The target is the hydrogenase assembly protein HupF from Desulfobulbaceae.

Target sequence: MCLAIPLQVRDLKYEEEGAEPSVAVVAGAGISKEIRLDMVDRLPEPGEYVIVHAGFAIHTLSAEEAEQNLGLLRAMAESLAKAGQLPEILPE

Starting antibody Fv, with heavy (HC) and light (LC) chains each numbered sequentially: VH: EVQLQESGAELMKPGASVKISCKATGYNFKILNIEWIKQRPGHSLEWIGEINNFLAEEYYNEKVKGKVTFTADASSNTAYMQLSSLTSEDSAVYYCARFTKYFDYWGQGTTLTVSS VL: DIELTQSPATLSVTPGDSVSLSCRASQSVRKYLHWYQQKSHESPRLLIKYISELESGIPSRFSGSGSGTDFTLSINSVETEDFGVYFCQQRSHSRTTFGGGTKLDIK

Predicted starting complex, target first:
């Protein structure tokens, strides 16, 4: 089972020669990390959410979409936690 | 209809602590950040920080280090800001606001007066 | 922190005048520059988002322009309900800042 955890975009980092961001600073579950944007379906804005896999954002979510997605992921994480398999970075 | 309702005005003595509430209705409180903003009389708006209670993340302006604590109660859709060790510099109107990508809804403001 | 400098601090006008208010950033905030209006004894309200997009319900006499570090709020033919204080705000980074405000007063 591939568990996708939405994290909130806090900042965007830009390369000086390009106008588009290449890295997002994301936060969730008490951690902050840099995520690459090379593979994302659309570039996120600060405050939006991203689905992260292997250090890459793969999908951008609006707040409304993240609400729906977080509800599903939270239910799955609770089921996995009862089985002892919960990733520690999944938000409540 | 989105609404942010703050707690009432407070008159406090120096050295005390106060807790201001911001109750949200009309949207899903859990995933949107609540922002806290200070405005002293005759001064501009000053960002204090924000809380996302679903991700359990709080972010504070460095200027309020040790002064301010954010909490939230998802069951009552209410965010709280606690101010400690009050001084006259803390006398201000305190707003909560909802962050989507900008501050689209604001509470009515809580006036705090710290008087010796 | 990104400093936002608004000018003038106060602008006295007669209803019907057209005005422009300046907001300058200490470094680029790209498109993440927003304007708020605060009338006497009221909370701020969102007026313009992303430099030039009017919030729903805001009269078309308001407009915004600019880019990067230099931004302008314009009011074409000021009405009596427009008097108050105008703030620019940036959220290009996780640390929000506001300008010092421009007070629009009746002459």
């Amino acid at each position: 089972m591939c568990l996708a955890i939405p994290l909130q975009v806090r900042d965007l980092k830009y390369e000086e020669e390009g106008a588009e961001p290449s890295v997002a600073v994301v936060a969730g579950a008490g951690i902050s990390k840099e995520i690459r944007l090379d593979m994302v379906d659309r570039l996120p804005e600060p405050g939006e959410y991203v689905i992260v896999h292997a250090g890459f954002a793969i999908h951008t979510l609006s707040a409304e979409e993240a609400e729906q997605n977080l509800g599903l992921l939270r239910a799955m994480a609770e089921s996995l936690a009862k089985a002892g398999q919960l990733p520690e970075i999944l938000p409540e | 209809e989105v609404q942010l309702q703050e707690s009432g005005a407070e008159l406090m003595k120096p050295g005390a602590s106060v807790k201001i509430s911001c109750k949200a209705t009309g949207y899903n409180f859990k995933i949107l950040n609540i922002e806290w903003i200070k405005q002293r009389p005759g001064h501009s708006l000053e960002w204090i920080g924000e809380i996302n209670n679903f991700l359990a993340e709080e972010y504070y302006n460095e200027k309020v280090k040790g002064k301010v604590t954010f909490t939230a109660d998802a069951s009552s859709n209410t965010a709280y800001m606690q101010l400690s060790s009050l001084t006259s510099e803390d006398s201000a109107v305190y707003y909560c606001a909802r962050f989507t990508k900008y501050f689209d809804y604001w509470g009515q403001g809580t006036t705090l007066t710290v008087s010796s | 922190d990104i400093e936002l400098t608004q000018s003038p601090a106060t602008l006295s006008v007669t209803p019907g005048d057209s005005v422009s208010l300046s907001c300058r950033a200490s470094q680029s905030v790209r498109k993440y520059l927003h304007w708020y209006q605060q009338k006497s004894h009221e909370s701020p309200r969102l007026l313009i988002k992303y430099i030039s997009e009017l919030e729903s319900g805001i009269p078309s006499r308001f407009s915004g322009s600019g880019s990067g570090t230099d931004f302008t709020l314009s009011i074409n033919s000021v009405e009596t309900e427009d008097f108050g204080v105008y703030f620019c705000q940036q959220r290009s980074h996780s640390r929000t800042t506001f300008g010092g405000g421009t007070k629009l007063d009746i002459k």

All structures and binding effects here are model predictions, so experiments might show something different.

## Candidate 1: HC Asn33 to Trp

Mutating HC Asn33 to Trp in CDR-H1 is predicted to be damaging. Both side chains hydrogen-bond to target Gln8, and the indole also packs against target Gln8 and Arg10. However, target Glu45 loses its salt bridge to HC Lys101 and its hydrogen bond to LC Tyr50, suggesting that the bulky ring shifts the fit elsewhere.

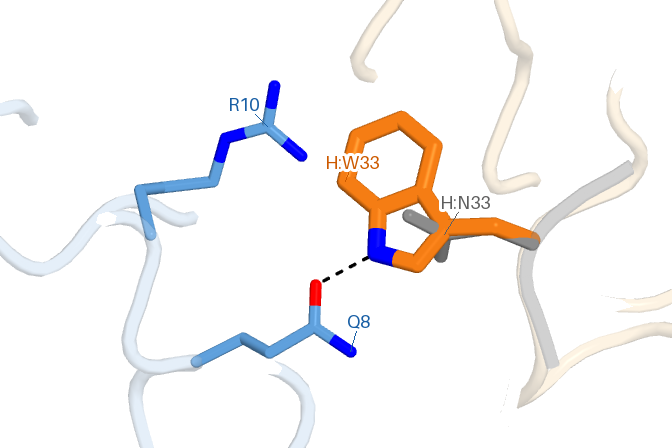
HC Asn33 to Trp beside target Gln8 and Arg10, with the old side chain gray, the new one orange and target residues blue. These views use one predicted model apiece and draw its polar contacts as dashes; the text goes by what most predictions agree on, which may be fewer bonds.

## Candidate 2: LC Tyr32 to Ala

The calculation disfavors LC Tyr32 to Ala in CDR-L1. Tyrosine rests against target Glu45 and Pro46, whereas alanine makes no lasting contact. The salt bridge from HC Lys101 to target Glu45 also disappears. Other aromatic residues pick up contacts with this patch, but apparently cannot replace the missing ring.

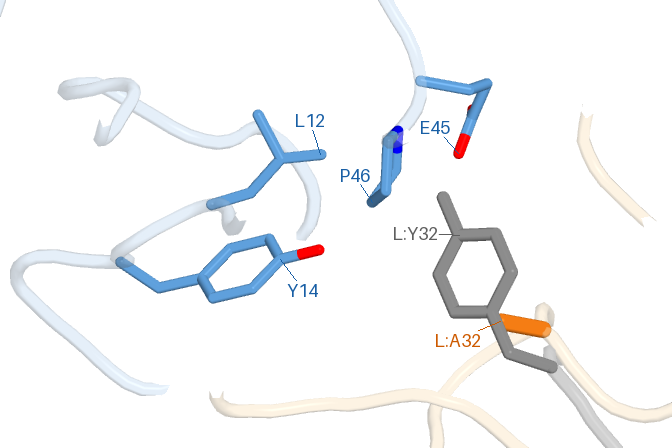
LC Tyr32 to Ala with target Leu12, Tyr14, Glu45 and Pro46.

## Candidate 3: HC Tyr59 to Met

In CDR-H2, HC Tyr59 to Met is expected to hurt. Tyrosine lies against target Arg10, which methionine only grazes. A flat ring probably supports the arginine better than a flexible chain does.

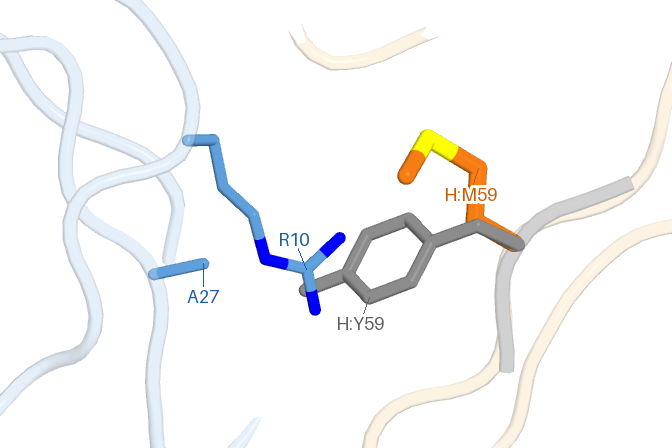
HC Tyr59 to Met near target Arg10 and Ala27.

## Candidate 4: HC Phe99 to Ser

Changing HC Phe99 to Ser in CDR-H3 is predicted to be harmful. Phenylalanine covers target Gly47, where the absence of a side chain lets a ring approach the backbone. Serine has no stable target contact and is likely too short to fill this space.

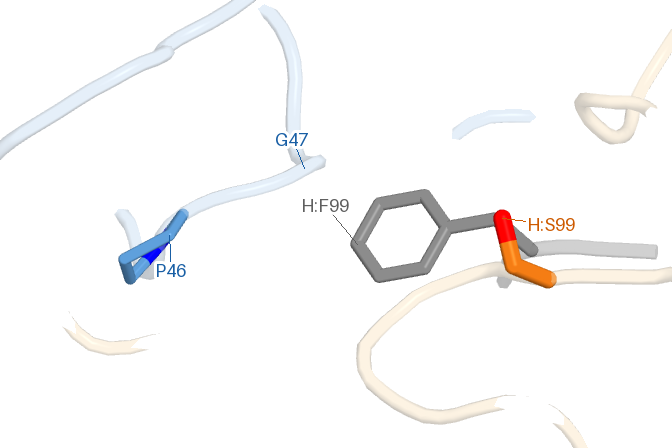
HC Phe99 to Ser beside target Pro46 and Gly47.

## Candidate 5: HC Asn33 to Lys

HC Asn33 to Lys is strongly disfavored by the calculation. Asparagine hydrogen-bonds to target Gln8, but the mutant cannot be placed reliably, so its contacts are unknown. A positive charge near target Arg10 is a plausible liability. Together with the tryptophan result, this suggests that the site suits a compact, neutral, polar residue.

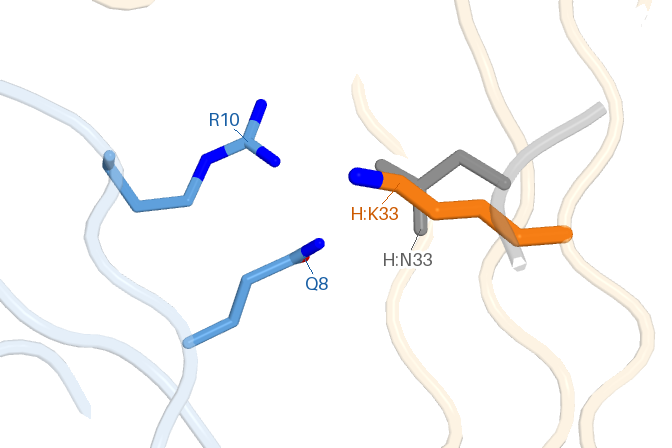
HC Asn33 to Lys, overlaid on the parent's pose, with target Gln8 and Arg10.

## Candidate 6: HC Glu50 to Leu

The CDR-H2 mutation HC Glu50 to Leu is predicted to be very damaging. Glutamate forms a salt bridge with target Arg10, which a hydrocarbon side chain cannot do. The mutant's binding geometry is uncertain, but leaving that arginine without its partner is a likely cost.

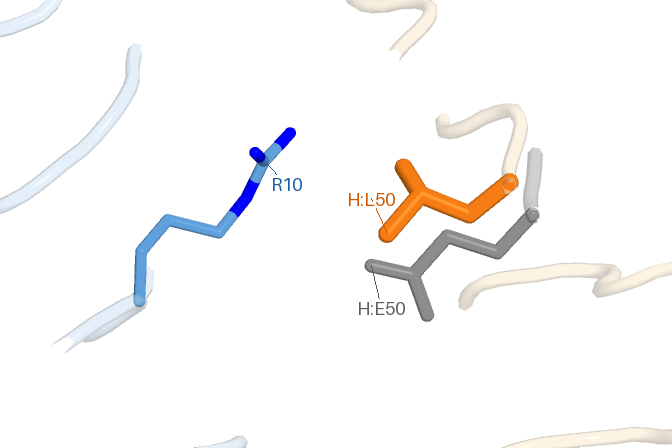
HC Glu50 to Leu beside target Arg10.

## Candidate 7: LC Arg91 to Asp

LC Arg91 to Asp, in CDR-L3, is expected to hurt. The original arginine sits close to target Arg10, so reversing its charge could in principle relieve repulsion. Yet aspartate forms no salt bridge and only brushes target Pro46. Although some contacts appear elsewhere, HC Phe99 leaves target Gly47 and HC Lys101 loses its bridge to target Glu45. LC Arg91 may help position the neighboring CDR-H3 loop.

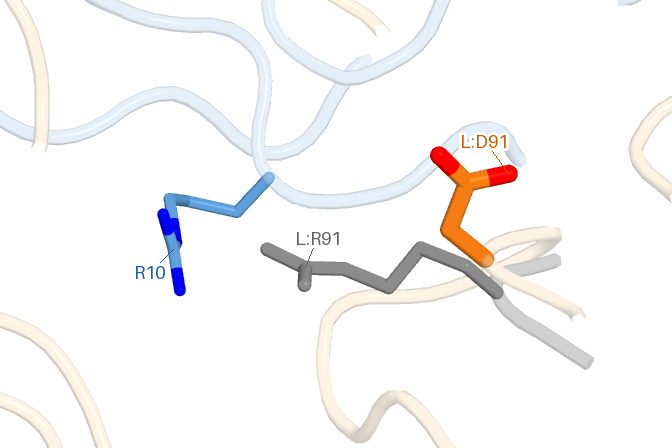
LC Arg91 to Asp near target Arg10.

## Candidate 8: LC Arg30 to Leu

In CDR-L1, LC Arg30 to Leu is predicted to be harmful. Leucine preserves the packing against target Tyr14 but loses arginine's hydrogen bond to the backbone of target Ala19. Nonpolar contact alone seems a poor substitute for a long side chain with a polar tip.

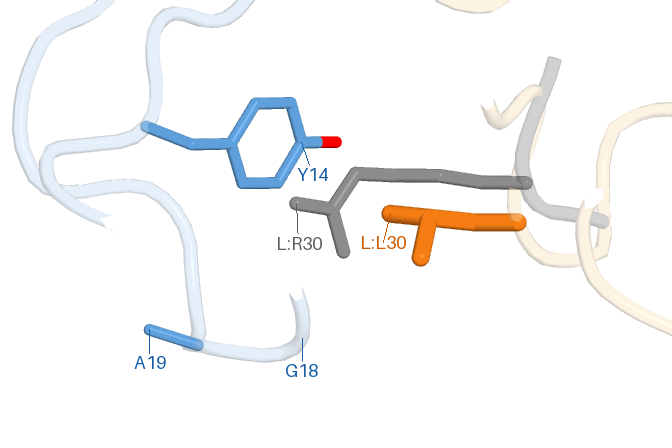
LC Arg30 to Leu with target Tyr14, Gly18 and Ala19.

## Candidate 9: HC Glu50 to Lys

The calculation disfavors HC Glu50 to Lys. A positive residue replaces the salt-bridge partner of target Arg10, and no dependable structure emerges. The predicted penalty is smaller than for leucine, a difference the contacts do not explain, but both results point to a need for the acid. The starting design remains the parent sequence.

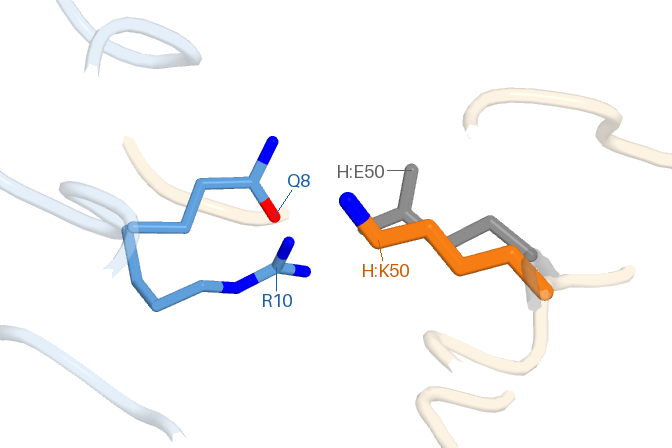
HC Glu50 to Lys, overlaid on the parent's pose, with target Gln8 and Arg10.

## Candidate 10: HC Ile31 to Phe

Mutating HC Ile31 to Phe in CDR-H1 is predicted to be advantageous. Isoleucine touches Ala63 and Glu67 on a target helix, while phenylalanine lies against Ala66, Glu67 and Leu70 of that helix. The backbone hydrogen bond to target Tyr49 survives, and HC Phe99 gains contact with target Pro46. The larger ring probably covers the nonpolar helix surface more fully. This candidate becomes the parent sequence.

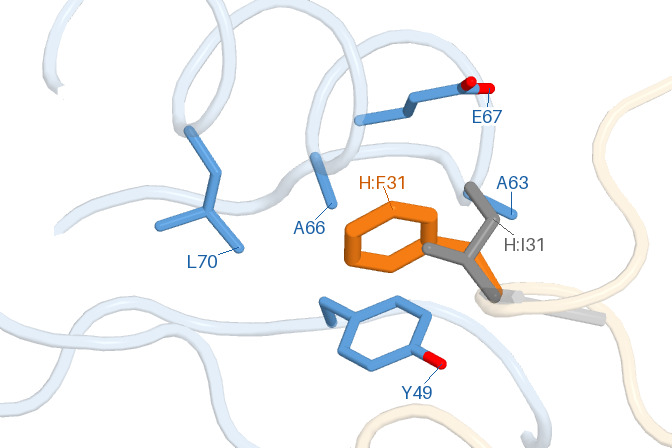
HC Ile31 to Phe with target Tyr49, Ala63, Ala66, Glu67 and Leu70.

## Candidate 11: LC Ser92 to Gly

LC Ser92 to Gly in CDR-L3 is predicted to be tolerated, with essentially no change. Serine skims target Pro46 and glycine skims target Asp11, so neither appears to contribute much. Elsewhere, LC Ser94 loses a backbone hydrogen bond to target Arg10, while HC Asn28 gains one to target Glu67. The mutation is not carried forward.

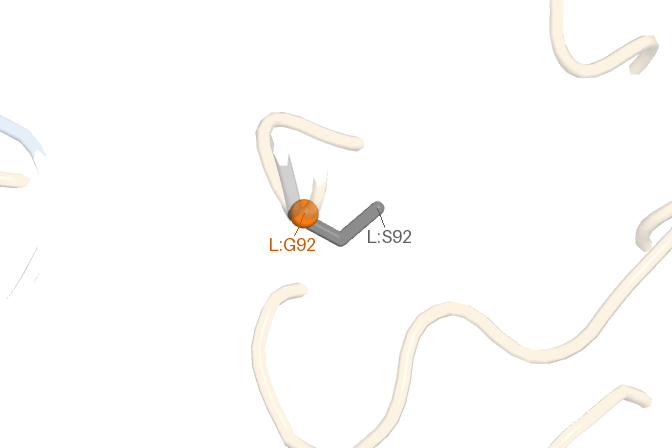
LC Ser92 to Gly, with no target residue close enough to draw.

## Candidate 12: HC Leu55 to Tyr

In CDR-H2, HC Leu55 to Tyr is expected to help. Leucine packs against target Gln8, Gly28 and Tyr49. Tyrosine instead lies over target Gly28 and Ala29 and hydrogen-bonds to the backbone of target Pro6. A ring tipped with a hydroxyl seems well suited to small residues and accessible backbone. The mutation joins the parent sequence, even though HC Lys30 now approaches the like-charged target Arg74.

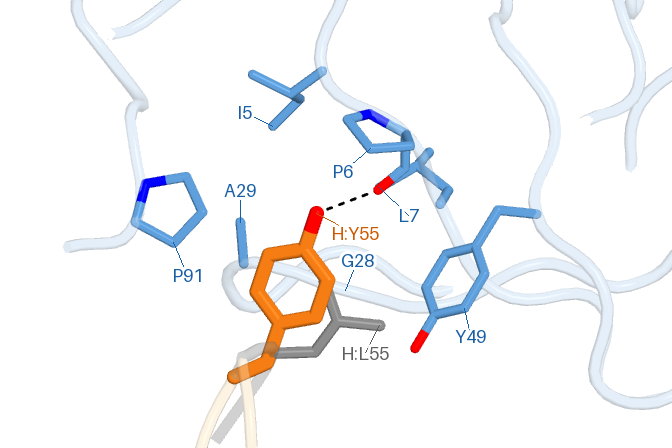
HC Leu55 to Tyr amid target residues including Pro6, Gly28, Ala29 and Tyr49.

## Candidate 13: LC Ser94 to Tyr

Changing LC Ser94 to Tyr in CDR-L3 is predicted to be harmful. In the current parent sequence, serine touches target Arg10 and hydrogen-bonds to target Asp11 through both backbone and side chain. Tyrosine still touches Arg10 and pairs with its backbone, but gives up the Asp11 bonds. HC Phe31 also loses its hydrogen bond to target Tyr49 and its contact with target Ala63, so the added bulk may disturb the wider fit.

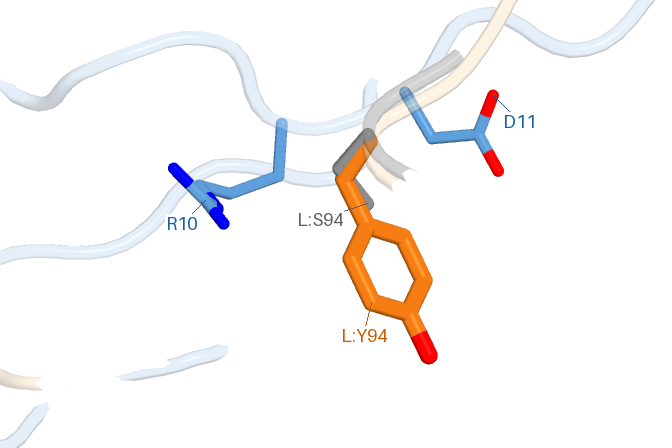
LC Ser94 to Tyr beside target Arg10 and Asp11.

## Candidate 14: LC Ser94 to Gly

The calculation favors LC Ser94 to Gly. Like tyrosine, glycine trades the bonds to target Asp11 for a backbone pairing with target Arg10, so that pairing alone cannot explain the gain. Here, however, neighboring LC His93 takes over hydrogen bonding to Asp11, perhaps because glycine lets the loop adjust. Elsewhere, LC Tyr32 replaces LC Tyr50 in hydrogen-bonding to target Glu45, and LC Arg30 loses its bond to target Ala19. Glycine is kept in the parent sequence.

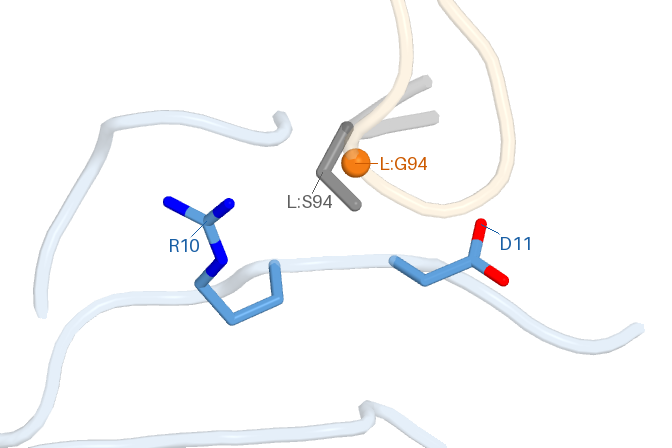
LC Ser94 to Gly beside target Arg10 and Asp11.

## Candidate 15: LC His93 to Asn

LC His93 to Asn, also in CDR-L3, is expected to hurt. Histidine packs against target Asp11 and hydrogen-bonds to it through backbone and side chain. Asparagine makes only glancing contact with target Arg10 and Asp11, suggesting that reach and shape matter as well as polarity. The earlier hydrogen bonds of LC Arg30 and LC Tyr50 return but apparently do not compensate, and histidine stays.

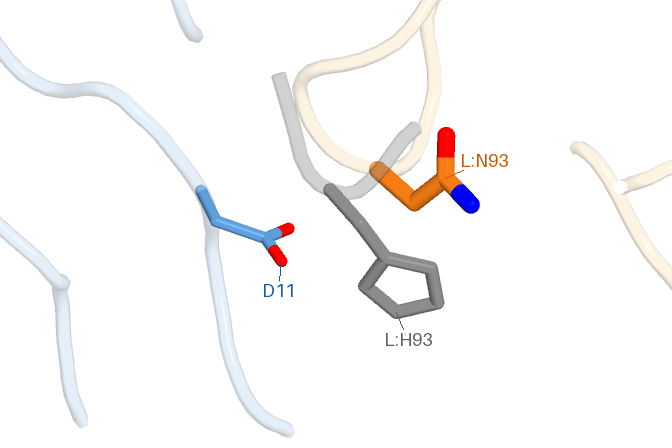
LC His93 to Asn beside target Asp11.

## The resulting design

The best design combines HC Ile31 to Phe, HC Leu55 to Tyr and LC Ser94 to Gly. The calculation strongly favors it over the starting antibody and models its interface with confidence.

Final sequence: VH: EVQLQESGAELMKPGASVKISCKATGYNFKFLNIEWIKQRPGHSLEWIGEINNFYAEEYYNEKVKGKVTFTADASSNTAYMQLSSLTSEDSAVYYCARFTKYFDYWGQGTTLTVSS VL: DIELTQSPATLSVTPGDSVSLSCRASQSVRKYLHWYQQKSHESPRLLIKYISELESGIPSRFSGSGSGTDFTLSINSVETEDFGVYFCQQRSHGRTTFGGGTKLDIK

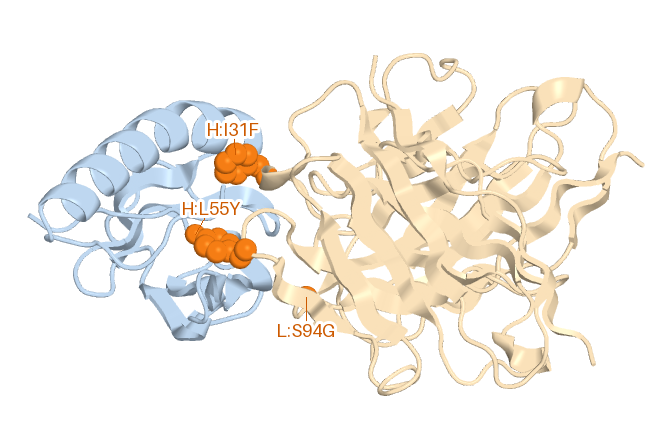
The whole final complex, with the target pale blue, the binder pale orange and side chains that differ from the start as orange spheres.

Against HupF, the predictions favor aromatic side chains at several separate patches. HC Phe31 covers the target helix around Ala66 and Leu70, while HC Tyr55 covers target Gly28 and Ala29 and offers a hydroxyl to nearby backbone. HC Phe99 and LC Tyr32 share the target loop from Glu45 to Gly47, and HC Tyr59 supports target Arg10.

Among polar positions, they favor an acid at HC 50 for target Arg10, a small amide at HC 33 for target Gln8, and arginine over leucine at LC 30. Near target Asp11, the preferred pair is LC His93 with a flexible LC Gly94. LC Lys31 and HC Lys101 form modelled salt bridges to target Glu45 and Glu48, respectively, although no mutation tests them.

The predictions argue against trimming the contacting rings, removing the acid at HC 50, or placing large side chains at HC 33 or LC 94. They also favor keeping LC Arg91 over aspartate, despite its apparent charge conflict with target Arg10.